Interviewer: The target is an SCP2 domain-containing protein from Candidatus Verstraetearchaeota.

Target sequence: MNFNIGISLNQISGERLMEPERGIQNLQITTNISITKLAQADNILDLSFIFAVNYNPALANLTLKGTAKITGDKSDLEEIRKAFEQKKALPPMVLQTISNVAFVEGVILARSLNIPPPIPLPAIQQQNEMKGKAPSPSYIA

Starting minibinder: PRSYAYEILYYEKDGTLHLLIVVLFDDDPDAKQRMLDSKRRAMERIIKNGGKILEALFSEHHN

Designer: All structures and outcomes here are computed predictions, with no experimental check.

Interviewer: The first design is S38->M, in the binder's helix. What happens?

Designer: Computed binding stays about the same. Serine only grazes target Q28, and the longer methionine rests against it, but binder V22 loses its contact with target T30. The starting sequence remains the template, meaning the best design so far, on which the next is built.

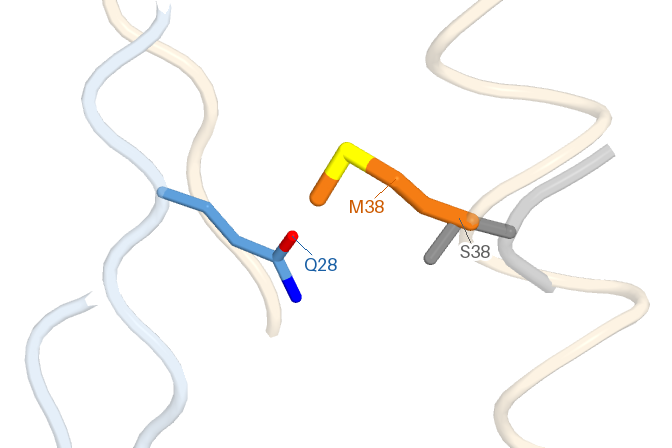
S38->M beside target Q28, with the old side chain gray, the new one orange and target residues blue. Each close-up shows one of several predicted models, with close polar atoms joined by dashes; the text follows the consensus of the predictions, so the two can differ.

Interviewer: What about H18->Y, in the binder's second strand?

Designer: It is predicted to bind more weakly. Histidine hydrogen bonds to target N32 and S34. The tyrosine design has no reliable pose, so I can only infer that the larger ring fits those polar partners poorly. H18 stays.

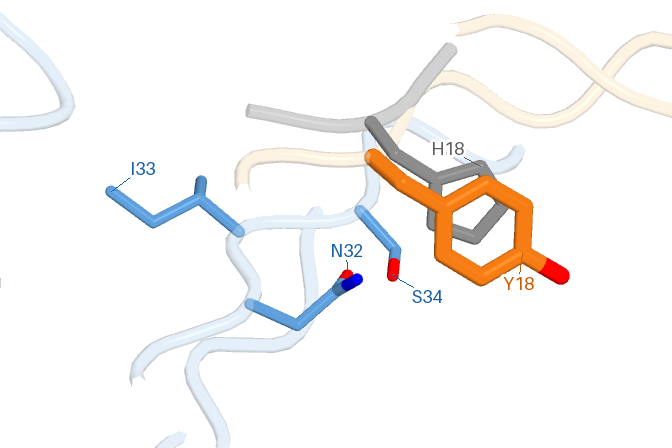
H18->Y laid onto the template's pose, with target N32, I33 and S34.

Interviewer: And L19->F/F25->L, along that same strand?

Designer: Computed binding goes down, so neither is kept. In the template, L19 lies against target I33, and F25 against target L27 and I29. Both also form backbone hydrogen bonds with the target's strand, as in a beta sheet. The swap preserves hydrophobicity, so shape may matter, but the pose is uncertain and either replacement could be responsible.

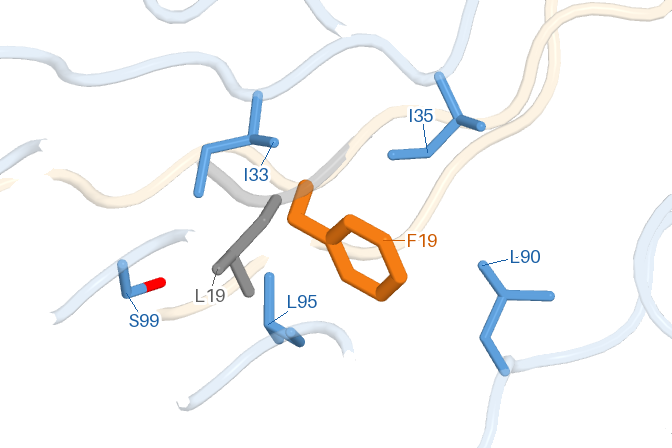
L19->F among target I33, I35, L90, L95 and S99.

Interviewer: How does Y4->F/Y6->F do, in the first strand?

Designer: Predicted binding is essentially unchanged, and the template stands. Each replacement removes a hydroxyl. Either ring at position 4 leans on target P120, and neither at position 6 steadily touches the target, so these hydroxyls seem dispensable.

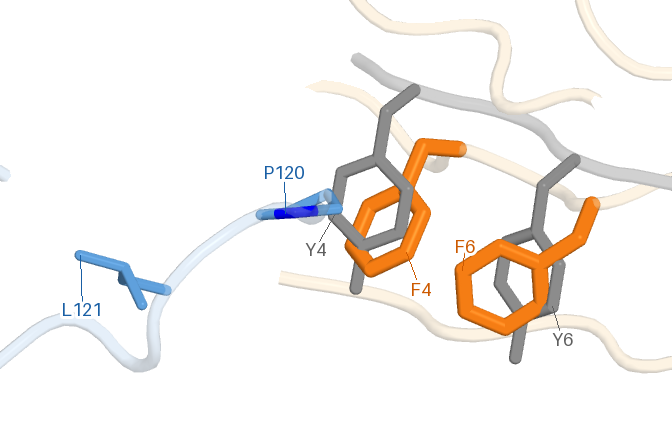
Y4->F/Y6->F with target P120 and L121.

Interviewer: What comes of T16->L/F25->M, in the second strand?

Designer: The pair is computed to be unfavorable and is dropped. Binder T16 sits against the small polar S34 and T36 of the target, which may suit leucine poorly. Flexible methionine may also cover target L27 and I29 less well than a flat ring. Without a dependable pose, both explanations are tentative.

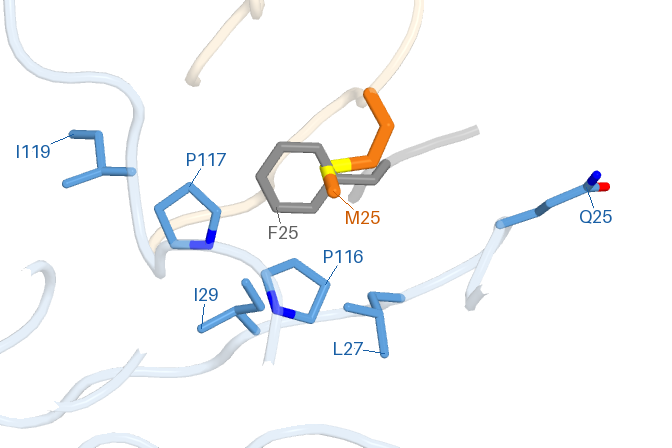
F25->M with nearby target residues, including L27, I29 and I119.

Interviewer: And Y11->S alone, in the first strand?

Designer: Computed binding falls, so tyrosine stays. It hydrogen bonds to target N32 in the template, while the serine design cannot be placed with confidence. Serine also has a hydroxyl, which suggests that the ring's reach or bulk matters.

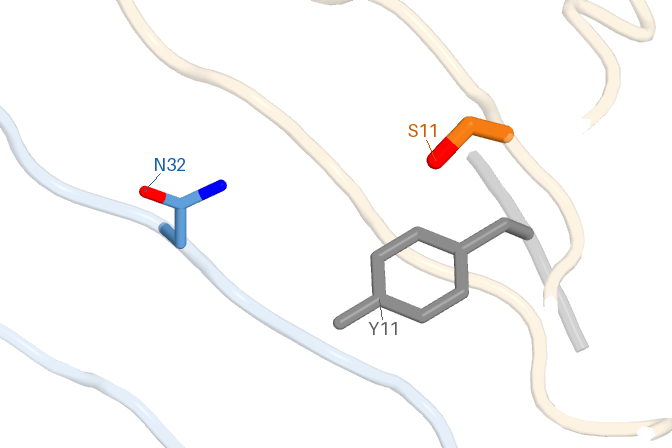
Y11->S with target N32.

Interviewer: What does H18->W/L24->N do in the second strand?

Designer: This design is predicted to bind more weakly and is set aside. Tryptophan may be too bulky for histidine's place by target N32 and S34, while asparagine removes the nonpolar surface that leucine lays against target Q28. The new contacts are uncertain, and the two effects cannot be separated.

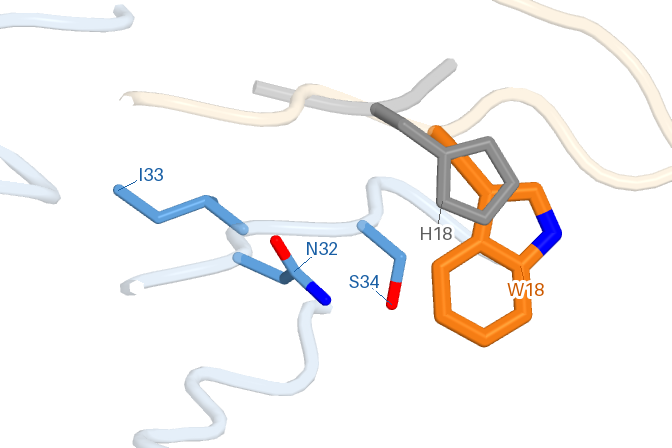
H18->W with target N32, I33 and S34.

Interviewer: How about Y4->R/L24->F, across the first and second strands?

Designer: Computed binding hardly moves, so the template is unchanged. Arginine gives up tyrosine's contact with target P120, phenylalanine meets target Q28 as leucine does, and binder I21 gains a backbone hydrogen bond to target T31. Both positions may be tolerant, or a loss and a gain may cancel.

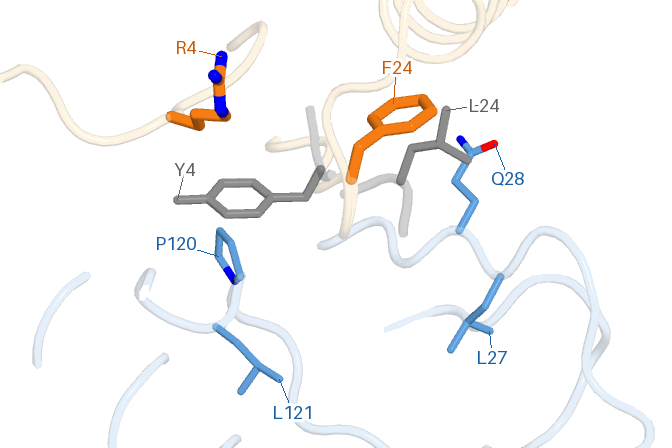
Y4->R/L24->F with target L27, Q28, P120 and L121.

Interviewer: What happens with L19->F by itself?

Designer: It is computed to be unfavorable. Leucine fits against target I33, whereas phenylalanine leaves the pose unresolved. This replacement is enough to lower predicted binding with F25 intact, plausibly because there is too little room for a ring. L19 stays.

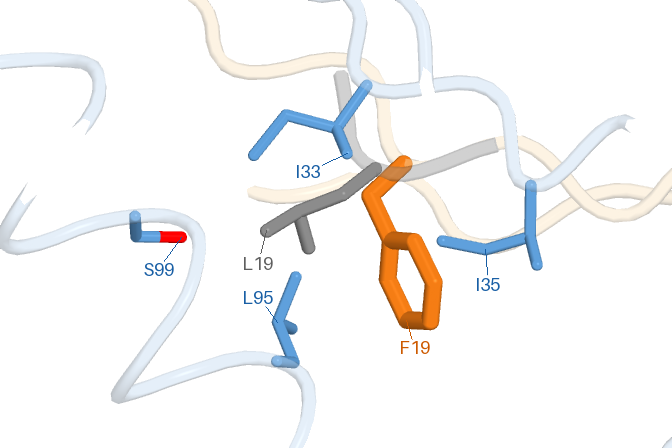
L19->F with target I33, I35, L95 and S99.

Interviewer: And E12->V/N63->A, in the first strand and at the binder's C terminus?

Designer: Computed binding drops, and neither carries forward. E12 lies against target K87, where its negative charge may help, while N63 only skims target A123 and Q125. Losing that charge is a possible cause, but the pair has no trustworthy pose and neither replacement is isolated.

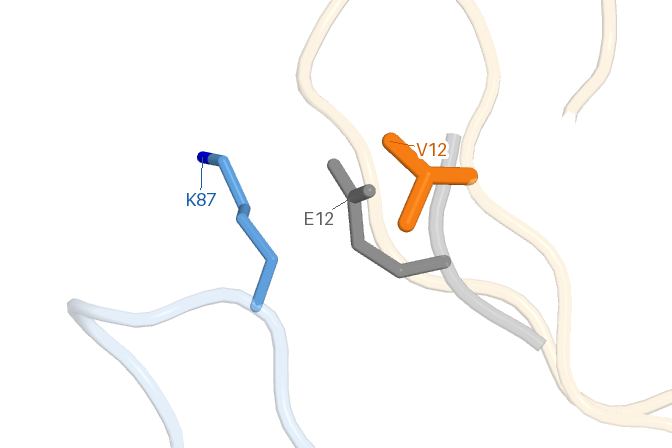
E12->V with target K87.

Interviewer: What about D26->S, in the second strand?

Designer: It is predicted to bind far more tightly and becomes the template. Aspartate scarcely reaches target N26, but serine hydrogen bonds to it. Binder R34 also gains a hydrogen bond to that asparagine, although binder V22 loses contact with target T30. A small neutral hydroxyl seems to suit the target's amide better than a carboxylate does.

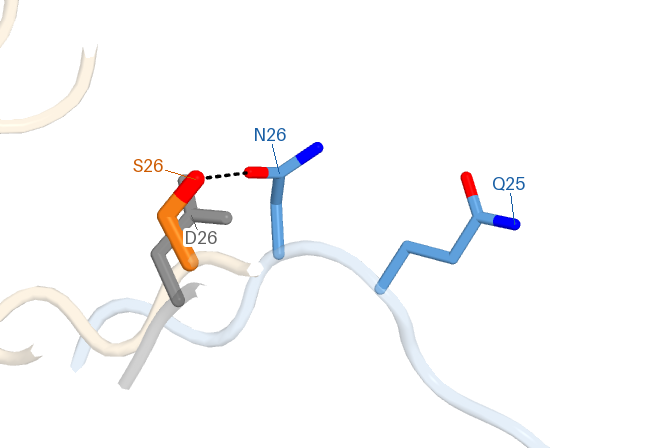
D26->S with target Q25 and N26.

Interviewer: How does S38->M fare on this template?

Designer: It is computed to be about neutral and is not kept. Methionine again turns a glancing touch on target Q28 into packing, so an added contact need not bring an advantage.

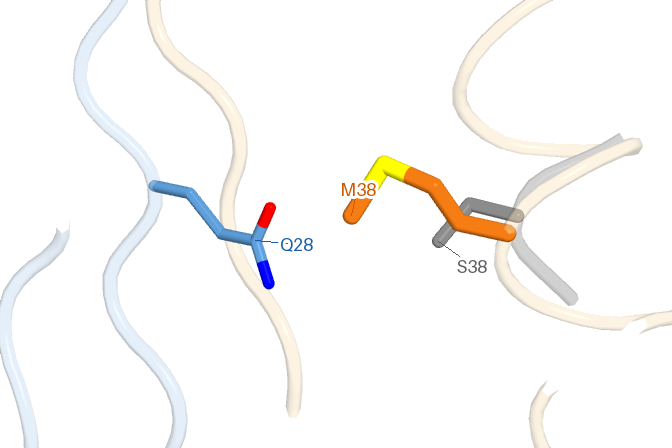
S38->M with target Q28.

Interviewer: And H18->Y/F25->V, in the second strand?

Designer: Computed binding goes down sharply, and both are discarded. The template's H18 hydrogen bonds to target N32 and S34, and its F25 spans target L27, I29 and P120. Valine is probably too short to cover that patch, though no reliable pose shows this. Tyrosine alone is already computed to be unfavorable, so valine's share is unknown.

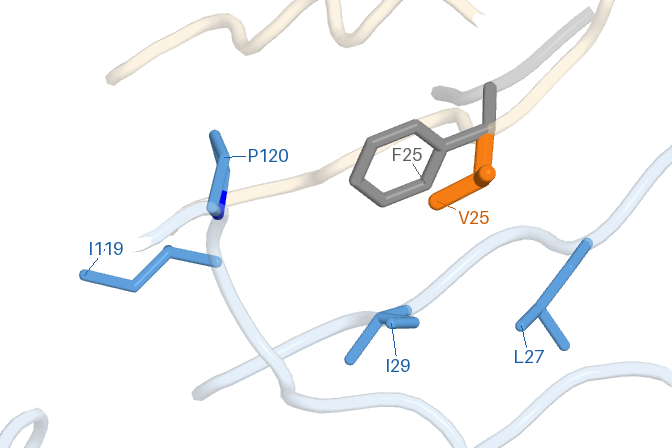
F25->V with target L27, I29, I119 and P120.

Interviewer: What do the loop replacements K13->E/D28->A do?

Designer: Computed binding goes up, and both join S26 in the template. Position 13 has no steady target contact before or after, and position 28 only brushes target N26 either way. Elsewhere, binder P1, V22 and S26 gain packing against target Q25, T30 and N26, respectively. Binder Y11 loses its hydrogen bond to target N32, and binder L17 and H18 lose packing against target K87 and N32. These contacts do not clearly explain the gain.

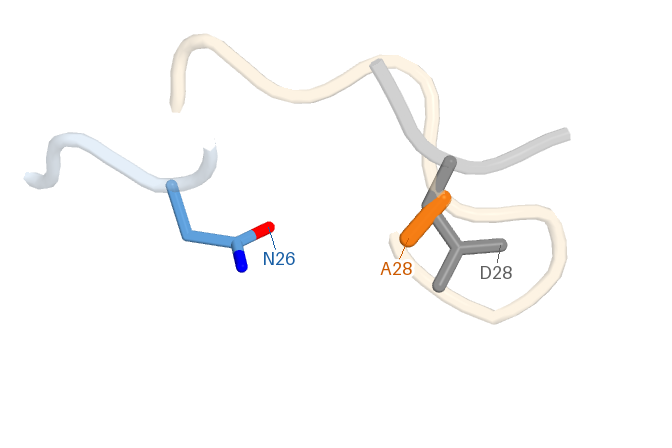
D28->A with target N26.

Interviewer: How about P1->H/S38->M, at the N terminus and in the helix?

Designer: The pair is computed to be strongly favorable and gives the new template. Histidine loses proline's contact with target Q25, and methionine only grazes target Q28, where serine has no steady contact. The binder shifts, however. Its Y11 now nestles against target F84 and K87 and hydrogen bonds to the backbone of target K88. Binder Y4 leaves target P120, and binder Y10 leaves target A89 and L90.

The new seating of Y11 may explain the gain. Since S38->M alone makes little difference on earlier templates, position 1 or the combination could be responsible, but P1->H is not isolated.

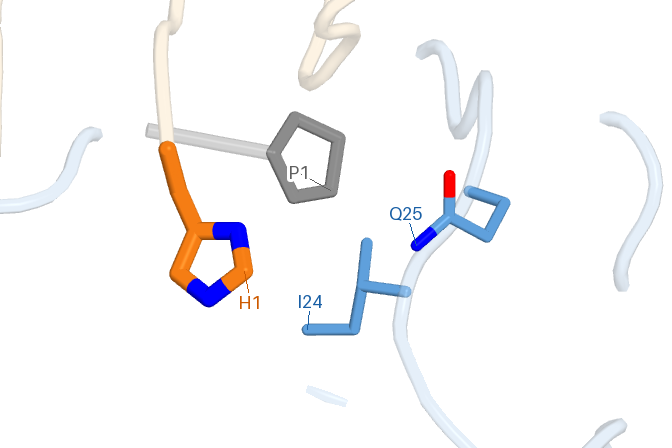
P1->H with target I24 and Q25.

Interviewer: What about G15->Y/V23->L, in the second strand?

Designer: This design is predicted to bind much more weakly, so the template stands. Tyrosine presses against target K87, which glycine hardly touches. Leucine keeps valine's backbone pairing with target I29 and contact with P120, and adds packing against I29 and I119. Yet the pose shifts: binder Y11 loses target F84, K87 and K88, while binder Y4 and Y10 regain their earlier contacts. Added bulk at either position may displace the arrangement around Y11.

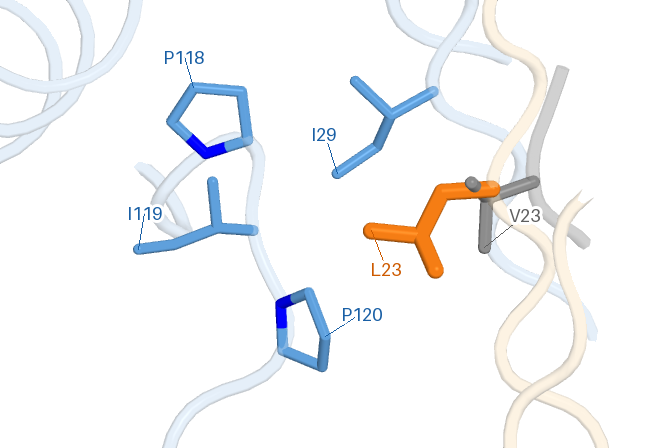
V23->L with target I29, P118, I119 and P120.

Interviewer: Which design is best overall?

Designer: The one carrying P1->H/K13->E/D26->S/D28->A/S38->M. It is predicted to bind far more tightly than the start, with a confidently modelled interface.

Its sequence: HRSYAYEILYYEEDGTLHLLIVVLFSDAPDAKQRMLDMKRRAMERIIKNGGKILEALFSEHHN

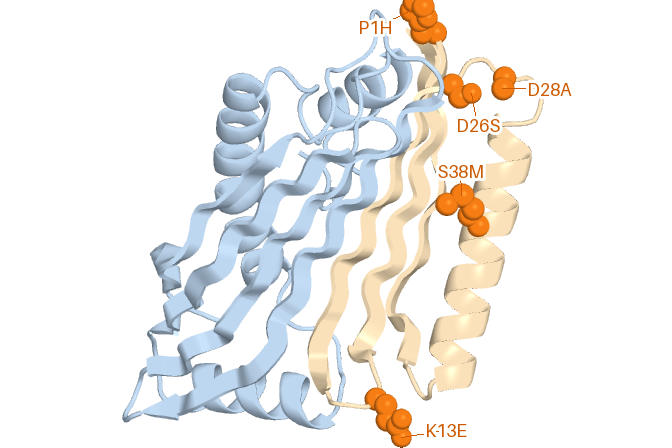
The final complex, with the target pale blue, the binder pale orange and side chains that differ from the start as orange spheres.

Interviewer: What does this target want from a binder?

Designer: The predictions favor a strand that pairs with the target's own, through backbone hydrogen bonds from binder L17, L19, I21, V23 and F25 to target I35, I33, T31, I29 and L27, respectively. Those binder side chains are hydrophobic: L17 meets target I35 and L90, L19 meets I33, I21 meets F103, V23 meets P120, and F25 covers L27, I29 and P120.

They also favor compact polar partners for the target's asparagines, with binder H18 bonding to N32 and binder S26 to N26. That serine is the clearest gain from a single replacement. Beside the paired strand, the favored pose sets the ring of binder Y11 against target F84, K87 and K88, with a hydrogen bond to the K88 backbone.

The predictions argue against tyrosine at binder position 18, phenylalanine at 19 and serine at 11. Replacing F25, removing the charge of E12, or enlarging G15 and V23 also looks risky, though that evidence comes only from paired replacements. Extra packing is no sure gain, especially when it moves the binder out of its favored pose.